# Mutating a minibinder against a Pseudomonas LprI protein

The target is a lysozyme inhibitor LprI family protein from an unclassified Pseudomonas.

Target sequence: MRALFLLMALATFGAHAEDEQPAPNNDGPTPCDNVETAQQSFDCSAYNRKTAETELGESFKDLVDRVNSQYSDHPAQRDELMARVNAAQGIWEKLRDADCSVDTFNTDKNSQAYQIALNDCIAQKSDERSETLQSIGME

Starting binder: SEIDSLKNFKFDTEDEMENFLQSRFDVYAPELEMKYLRANALGEGGPGYISEEEFENMLADLQSEFEAIFDHNEAALKAQ

Co-folded model of the target and the binder:
Amino acid sequence: MRALFLLMALATFGAHAEDEQPAPNNDGPTPCDNVETAQQSFDCSAYNRKTAETELGESFKDLVDRVNSQYSDHPAQRDELMARVNAAQGIWEKLRDADCSVDTFNTDKNSQAYQIALNDCIAQKSDERSETLQSIGME
Amino acid sequence: SEIDSLKNFKFDTEDEMENFLQSRFDVYAPELEMKYLRANALGEGGPGYISEEEFENMLADLQSEFEAIFDHNEAALKAQ
Repeated sequence: MRALFLLMALATFGAHAEDEQPAPNNDGPTPCDNVETAQQSFDCSAYNRKTAETELGESFKDLVDRVNSQYSDHPAQRDELMARVNAAQGIWEKLRDADCSVDTFNTDKNSQAYQIALNDCIAQKSDERSETLQSIGME
Repeated sequence: SEIDSLKNFKFDTEDEMENFLQSRFDVYAPELEMKYLRANALGEGGPGYISEEEFENMLADLQSEFEAIFDHNEAALKAQ
């Protein structure tokens, strides 16, 4: 029986996070460092998407924490802002999927090229969204 | 489903199949976690709250779904 699919991609969000997480350390090699084959191209695109979506999750969690901290004495304002943040994120996810479906229109959905193009599109959209979320709730 | 459609992919080697399926799982797992984070943004009293135990079960279900797809694609690879 093959090994279980690894959940290591989620360690930064930790269901049992017991200590403050340090900043990610990117000193080691990645699947993107030396791409020469089609399989390495796919592996790199998957790594980029995984990395970008993980960073987006971190940015969203940090935003939630900032809103809770900044409005701790104003629960009605906190709840209203949180509802708007959450709704905006849901709408953005639908926009991301729609835009990436346009980007991949001419690619065979059963092909590795489609998966690469989709991964790259989602990664770019996720990085852009992360930047937006990081600017929200600073005041 | 999009995940179930992964049964339609063809592979030349077991290593290619394993890497592809692991990479797809690594994409879906963070998306599931974002769903959990969004559901919990309004706190325990909010609509659609997902407990930590329920989220862990959702991840385990995703792993099981990918293991079934792996078994299917492994059988197809060995049959070609």

Every structure and outcome here is computed, and none comes from a binding measurement.

## 1. Positions 24, 26 and 29

In the binder's second helix, Arg24 hydrogen-bonds to target Gln115 and Asn119 near the like-charged Arg49, Asp26 forms a salt bridge with target Lys50, and Ala29 grazes target Leu10. What follows from changing arginine 24 to lysine, aspartate 26 to glutamate and alanine 29 to tyrosine?

Predicted affinity increases greatly, making this the best design so far. Lys24 keeps the Gln115 bond and adds packing against target Phe42, Glu26 keeps the salt bridge, and Tyr29 brushes target Phe13. Added packing may help, but no single mutation can be credited.

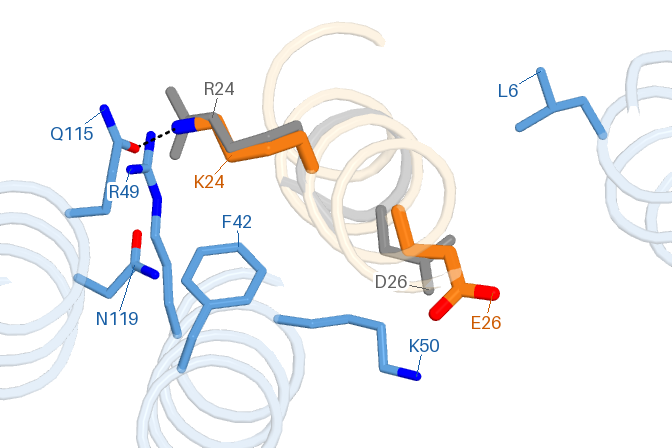
Arginine 24 to lysine and aspartate 26 to glutamate near target Phe42, Lys50 and Gln115, with old side chains gray, new ones orange and target residues blue. In every panel, a dashed line is a polar contact in that particular model; a bond that most other predictions lack is treated as absent in the text.

## 2. Positions 9, 16 and 66

The binder's loop residue Phe9 rests on target Asn110, Ser111 and Gln115. Glu16 skims target Gln39 and Gln112, and Phe66 has no lasting contact. How do phenylalanine 9 to histidine, glutamate 16 to aspartate and phenylalanine 66 to tyrosine fare?

Predicted affinity decreases. His9 touches only target Gln112, Asp16 stays peripheral, and Tyr66 hydrogen-bonds to the backbone of target Arg2. That bond may not repay the lost phenylalanine packing.

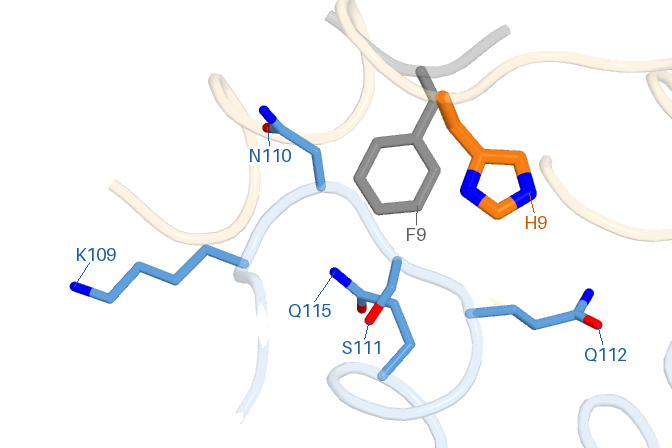
Phenylalanine 9 to histidine near target Asn110, Gln112 and Gln115.

## 3. Positions 29, 31 and 70

Binder Tyr29 brushes target Phe13, Glu31 pairs with target Arg49 beside Glu53, and third-helix Phe70 contacts target Arg2. What about tyrosine 29 to tryptophan, glutamate 31 to isoleucine and phenylalanine 70 to glutamine?

There is a large decrease in predicted affinity. Trp29 meets target Leu7 and Gln70 bonds to the backbone of target Ala3, but Ile31 hardly reaches Arg49. The missing salt bridge is a plausible cause.

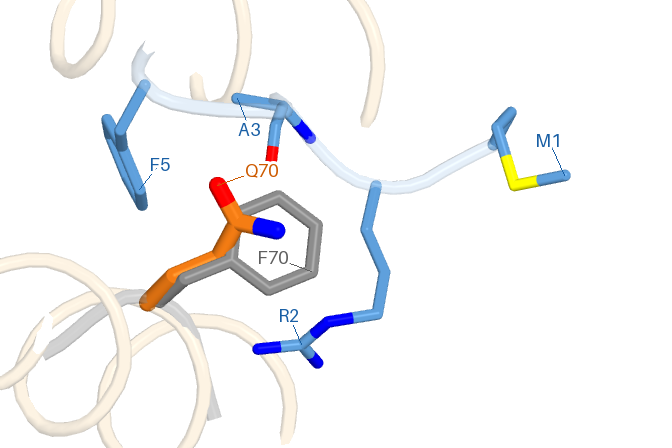
Phenylalanine 70 to glutamine near target Arg2, Ala3 and Phe5.

## 4. Positions 15, 22 and 26

Binder Asp15 makes no steady contact, Gln22 lies against target Phe5, and Glu26 pairs with target Lys50. Where do aspartate 15 to asparagine, glutamine 22 to leucine and glutamate 26 to aspartate lead?

Predicted affinity decreases sharply. Asn15 stays free, Leu22 touches target Leu4 and Phe5, and Asp26 retains the salt bridge. These contacts do not explain the loss.

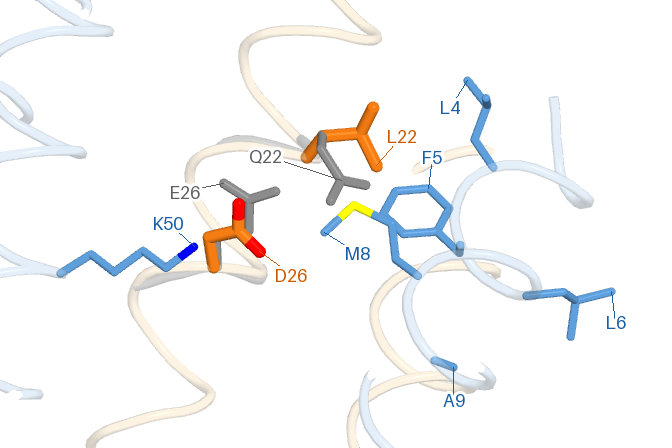
Glutamine 22 to leucine and glutamate 26 to aspartate near target Leu4, Phe5 and Lys50.

## 5. Positions 23, 26 and 27

Binder Ser23 sits on target Phe42, while Glu26's neighbor Val27 covers target Ala46, Arg49 and Lys50. What happens with serine 23 to asparagine, glutamate 26 to alanine and valine 27 to alanine?

The mutant's predicted affinity decreases. Asn23 adds contact with Ala46, but Ala26 cannot pair with Lys50 and Ala27 reaches only Arg49. Lost charge and lost bulk could both contribute.

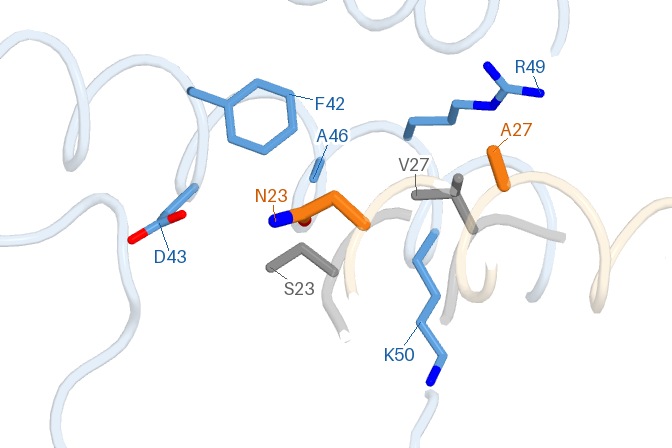
Valine 27 to alanine and serine 23 to asparagine near target Phe42, Ala46 and Arg49.

## 6. Positions 27, 33 and 38

Binder Val27 still covers target Ala46, Arg49 and Lys50, and Glu33 has no regular partner. Arg38 lies against target Phe60 and Gln89, hydrogen-bonds to Asn86 and pairs with Glu93. What comes of valine 27 to alanine, glutamate 33 to arginine and arginine 38 to glutamate?

Predicted affinity decreases steeply, and no reliable complex emerges. Glu38 would face target Glu93, probably replacing attraction with repulsion.

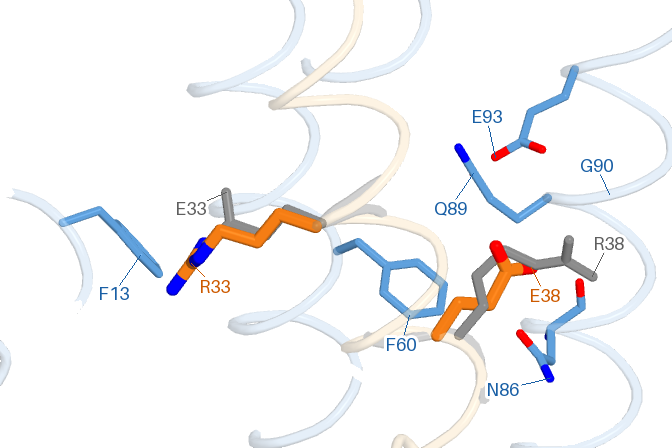
Arginine 38 to glutamate and glutamate 33 to arginine, laid onto the earlier design's pose, near target Phe13, Asn86 and Glu93.

## 7. Positions 27, 55 and 70

Binder Val27 lies over target Ala46, Arg49 and Lys50. In the third helix, Phe55 grazes target Phe13 and Phe70 meets target Arg2. How does the binder respond to valine 27 to isoleucine, phenylalanine 55 to glutamate and phenylalanine 70 to methionine?

Predicted affinity increases, and this becomes the best design so far. Ile27 packs against Ala46 and Arg49, Glu55 has no steady partner, and Met70 meets target Phe5. Binder Leu37 also reaches target Lys61. Isoleucine may fill its site better, though the mutations are not separated.

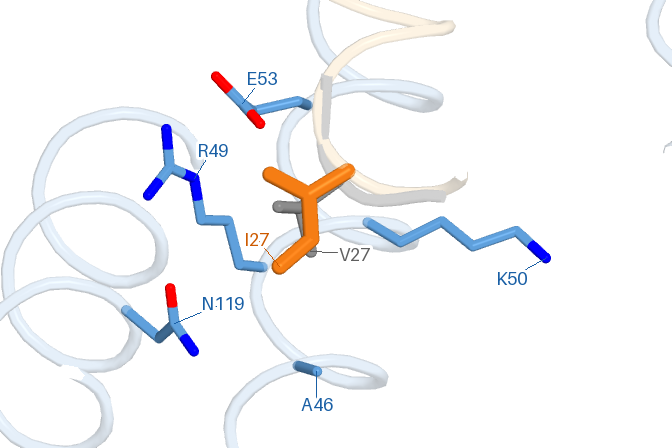
Valine 27 to isoleucine near target Ala46, Arg49 and Lys50.

## 8. Positions 14, 23 and 55

Binder Glu14 and Glu55 lack steady contacts, and Ser23 touches target Phe42. What do glutamate 14 to methionine, serine 23 to glutamate and glutamate 55 to proline do?

Predicted affinity is essentially unchanged, and the mutations are not kept. Met14 stays free, Pro55 meets target Phe13 and Gly14, and Glu23 adds target Ala46 but approaches Asp43. Repulsion between the acids may offset the extra packing.

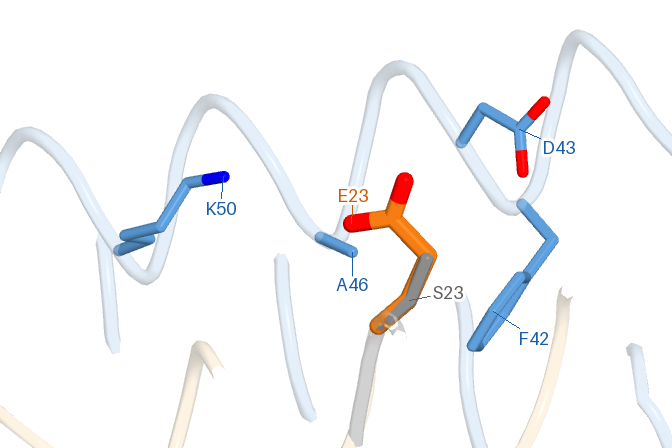
Serine 23 to glutamate near target Phe42, Asp43 and Ala46.

## 9. Positions 8, 25 and 32

Binder Asn8, in the first helix, skims target Asn110. Phe25 nestles against target Phe5 and Leu7, and Leu32 has no lasting contact. What results from asparagine 8 to glutamine, phenylalanine 25 to serine and leucine 32 to lysine?

A large decrease in predicted affinity follows, with no dependable pose. Small, polar serine probably cannot replace a ring among hydrophobic partners.

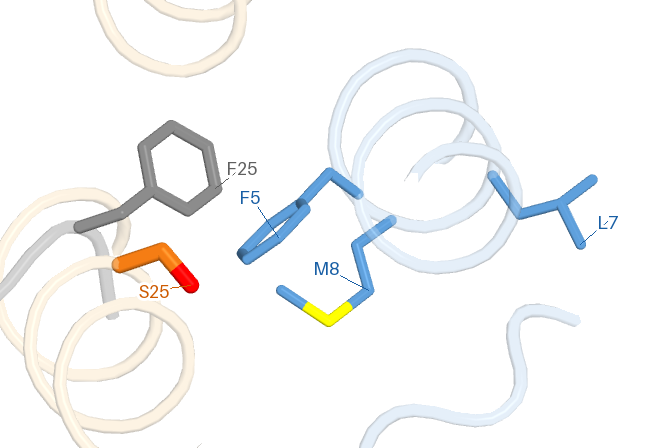
Phenylalanine 25 to serine near target Phe5, Leu7 and Met8.

## 10. Positions 16, 31 and 52

Binder Glu16 grazes target Gln39, Glu31 pairs with target Arg49, and Glu52 has no steady partner. What is the effect of glutamate 16 to aspartate, glutamate 31 to alanine and glutamate 52 to arginine?

Predicted affinity decreases heavily, leaving the binder's placement uncertain. Only Glu31 has substantial contacts to lose, so suspicion again falls on its salt bridge.

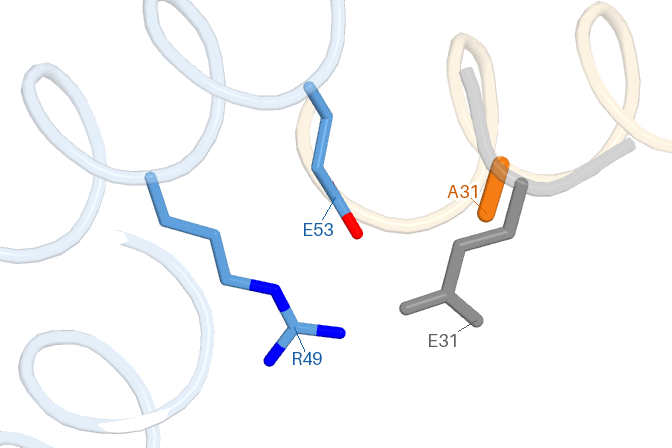
Glutamate 31 to alanine near target Arg49 and Glu53.

## 11. Positions 9, 14 and 37

Binder Phe9 rests on target Asn110, Ser111 and Gln115, Glu14 is free, and Leu37 covers target Gly57, Phe60 and Lys61. How do phenylalanine 9 to asparagine, glutamate 14 to aspartate and leucine 37 to threonine turn out?

The decrease in predicted affinity is large, and no convincing complex forms. Two hydrophobic side chains become smaller and polar, likely weakening both patches.

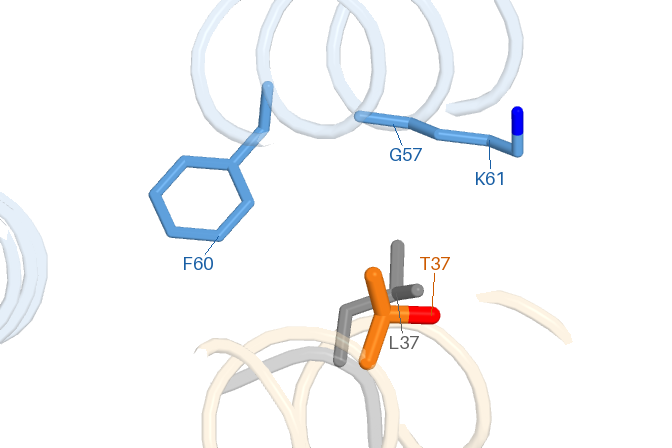
Leucine 37 to threonine near target Gly57, Phe60 and Lys61.

## 12. Positions 9, 26 and 34

Binder Phe9 holds the same contacts, Glu26 pairs with target Lys50, and Met34 lies against target Leu56, Phe60 and Gln89. What if the mutations are phenylalanine 9 to asparagine, glutamate 26 to arginine and methionine 34 to arginine?

Predicted affinity decreases greatly, without a trustworthy pose. Beyond the lost ring at position 9, Arg26 may repel Lys50, and Arg34 would bring charge into a hydrophobic patch.

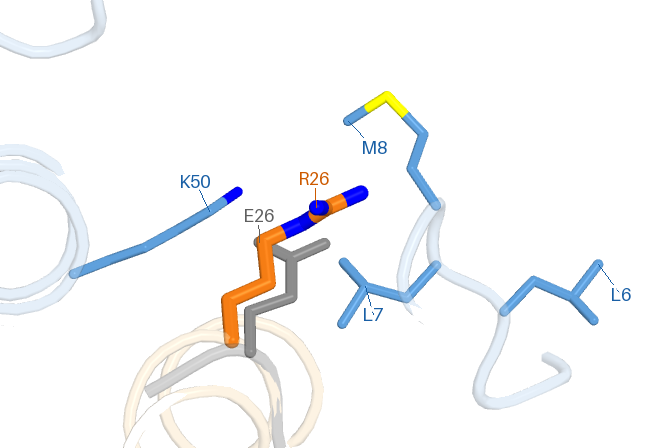
Glutamate 26 to arginine, laid onto the earlier design's pose, near target Met8 and Lys50.

## 13. Positions 23, 28 and 63

Binder Ser23 touches target Phe42, Tyr28 has no steady contact, and third-helix Gln63 hydrogen-bonds to the backbone of target Phe5. What follows serine 23 to alanine, tyrosine 28 to alanine and glutamine 63 to tyrosine?

Predicted affinity increases greatly, giving a new best design so far. Ala23 keeps the Phe42 contact, Ala28 stays free, and Tyr63 packs against target Leu6. Binder Pro30 gains target Thr54 and Leu59 gains target Phe13, while a few contacts elsewhere disappear. Nonpolar packing and alanine's preference for helices may both help.

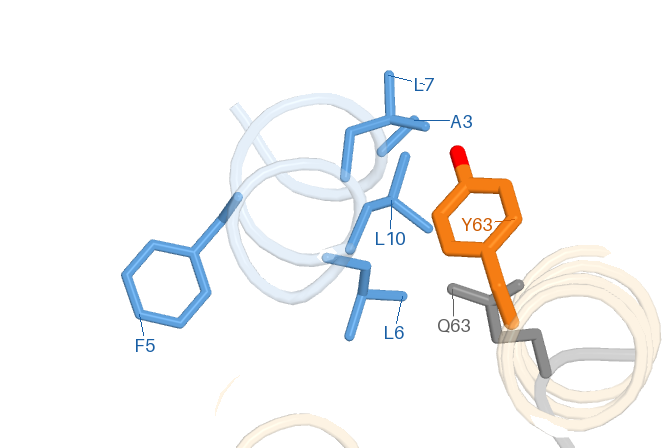
Glutamine 63 to tyrosine near target Phe5, Leu6 and Leu7.

## 14. Positions 22, 30 and 59

Binder Gln22 brushes target Phe5 and Leu6, Pro30 fits against target Glu53 and Thr54, and Leu59 meets target Thr12 and Phe13. How do glutamine 22 to methionine, proline 30 to phenylalanine and leucine 59 to tyrosine fare?

Predicted affinity decreases sharply, and no reliable pose remains. The larger rings may crowd sites that are already filled.

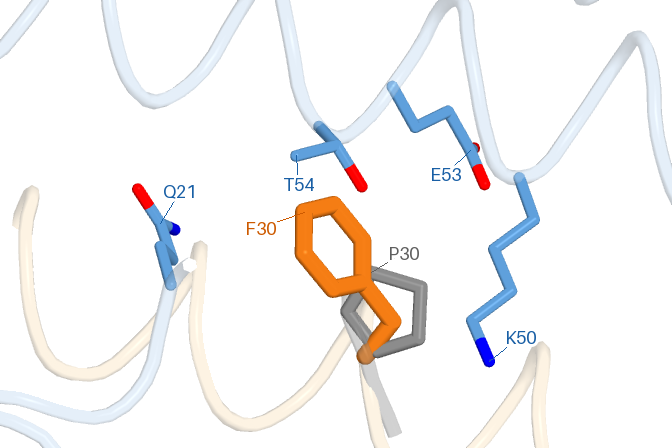
Proline 30 to phenylalanine near target Lys50, Glu53 and Thr54.

## 15. Positions 31, 41 and 66

Binder Glu31 pairs with target Arg49, Ala41 tucks against target Phe60 and Met82, and Phe66 lacks a steady partner. What about glutamate 31 to alanine, alanine 41 to glycine and phenylalanine 66 to leucine?

The mutant shows a large decrease in predicted affinity and cannot be placed with confidence. Alanine cannot form the salt bridge, and glycine may cost both packing and helix stability.

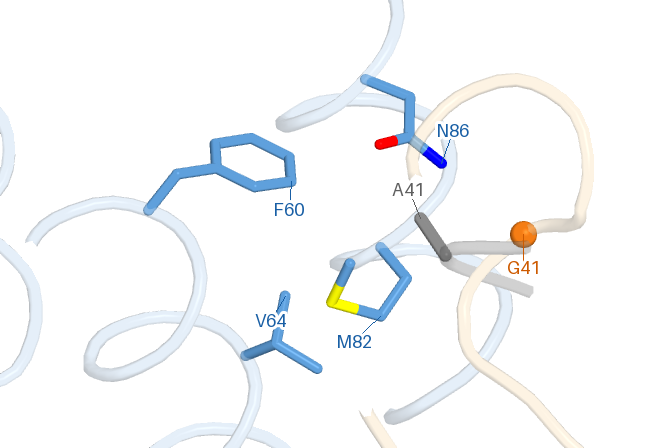
Alanine 41 to glycine near target Phe60 and Met82.

## 16. Positions 31, 41 and 63

Binder Glu31 and Ala41 hold those same contacts, and Tyr63 leans on target Leu6. Where do glutamate 31 to leucine, alanine 41 to lysine and tyrosine 63 to asparagine lead?

Predicted affinity decreases steeply, with no credible pose. Leu31 cannot pair with target Arg49, Lys41 may crowd a nonpolar site, and Asn63 offers little packing surface.

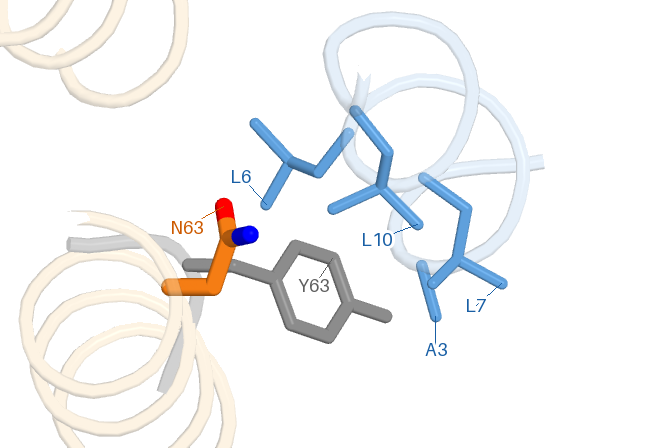
Tyrosine 63 to asparagine, laid onto the earlier design's pose, near target Leu6, Leu7 and Leu10.

## What this target wants

The best design overall is mutant 13, which carries forward the mutations of mutants 1 and 7. Its modelled interface is confident, and its predicted affinity is far above the starting binder's.

Final binder: SEIDSLKNFKFDTEDEMENFLQAKFEIAYPELEMKYLRANALGEGGPGYISEEEEENMLADLYSEFEAIMDHNEAALKAQ

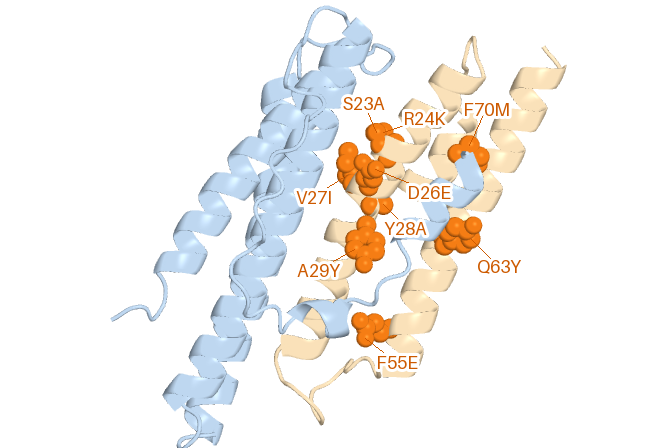
The whole final complex, with the target pale blue, the binder pale orange and side chains that differ from the start as orange spheres.

The binder's second helix carries most of the interface. Because mutations come in groups, each preference is an inference. The predictions favor glutamates at binder positions 26 and 31, facing target Lys50 and Arg49, and arginine at 38, facing target Glu93 and Asn86. Binder Lys24 supplies a hydrogen bond to target Gln115.

They also favor nonpolar packing: binder Phe20 and Ala23 on target Phe42, Ile27 on target Ala46 and Arg49, and Met34, Leu37 and Ala41 around target Phe60. Binder Tyr29 and Leu59 cover target Phe13, and Tyr63 meets target Leu6.

The predictions argue against removing or reversing the paired charges, placing small polar residues at binder positions 9, 25 or 37, and putting bulky ones at 30 or 41. Added contacts alone do not ensure higher predicted affinity.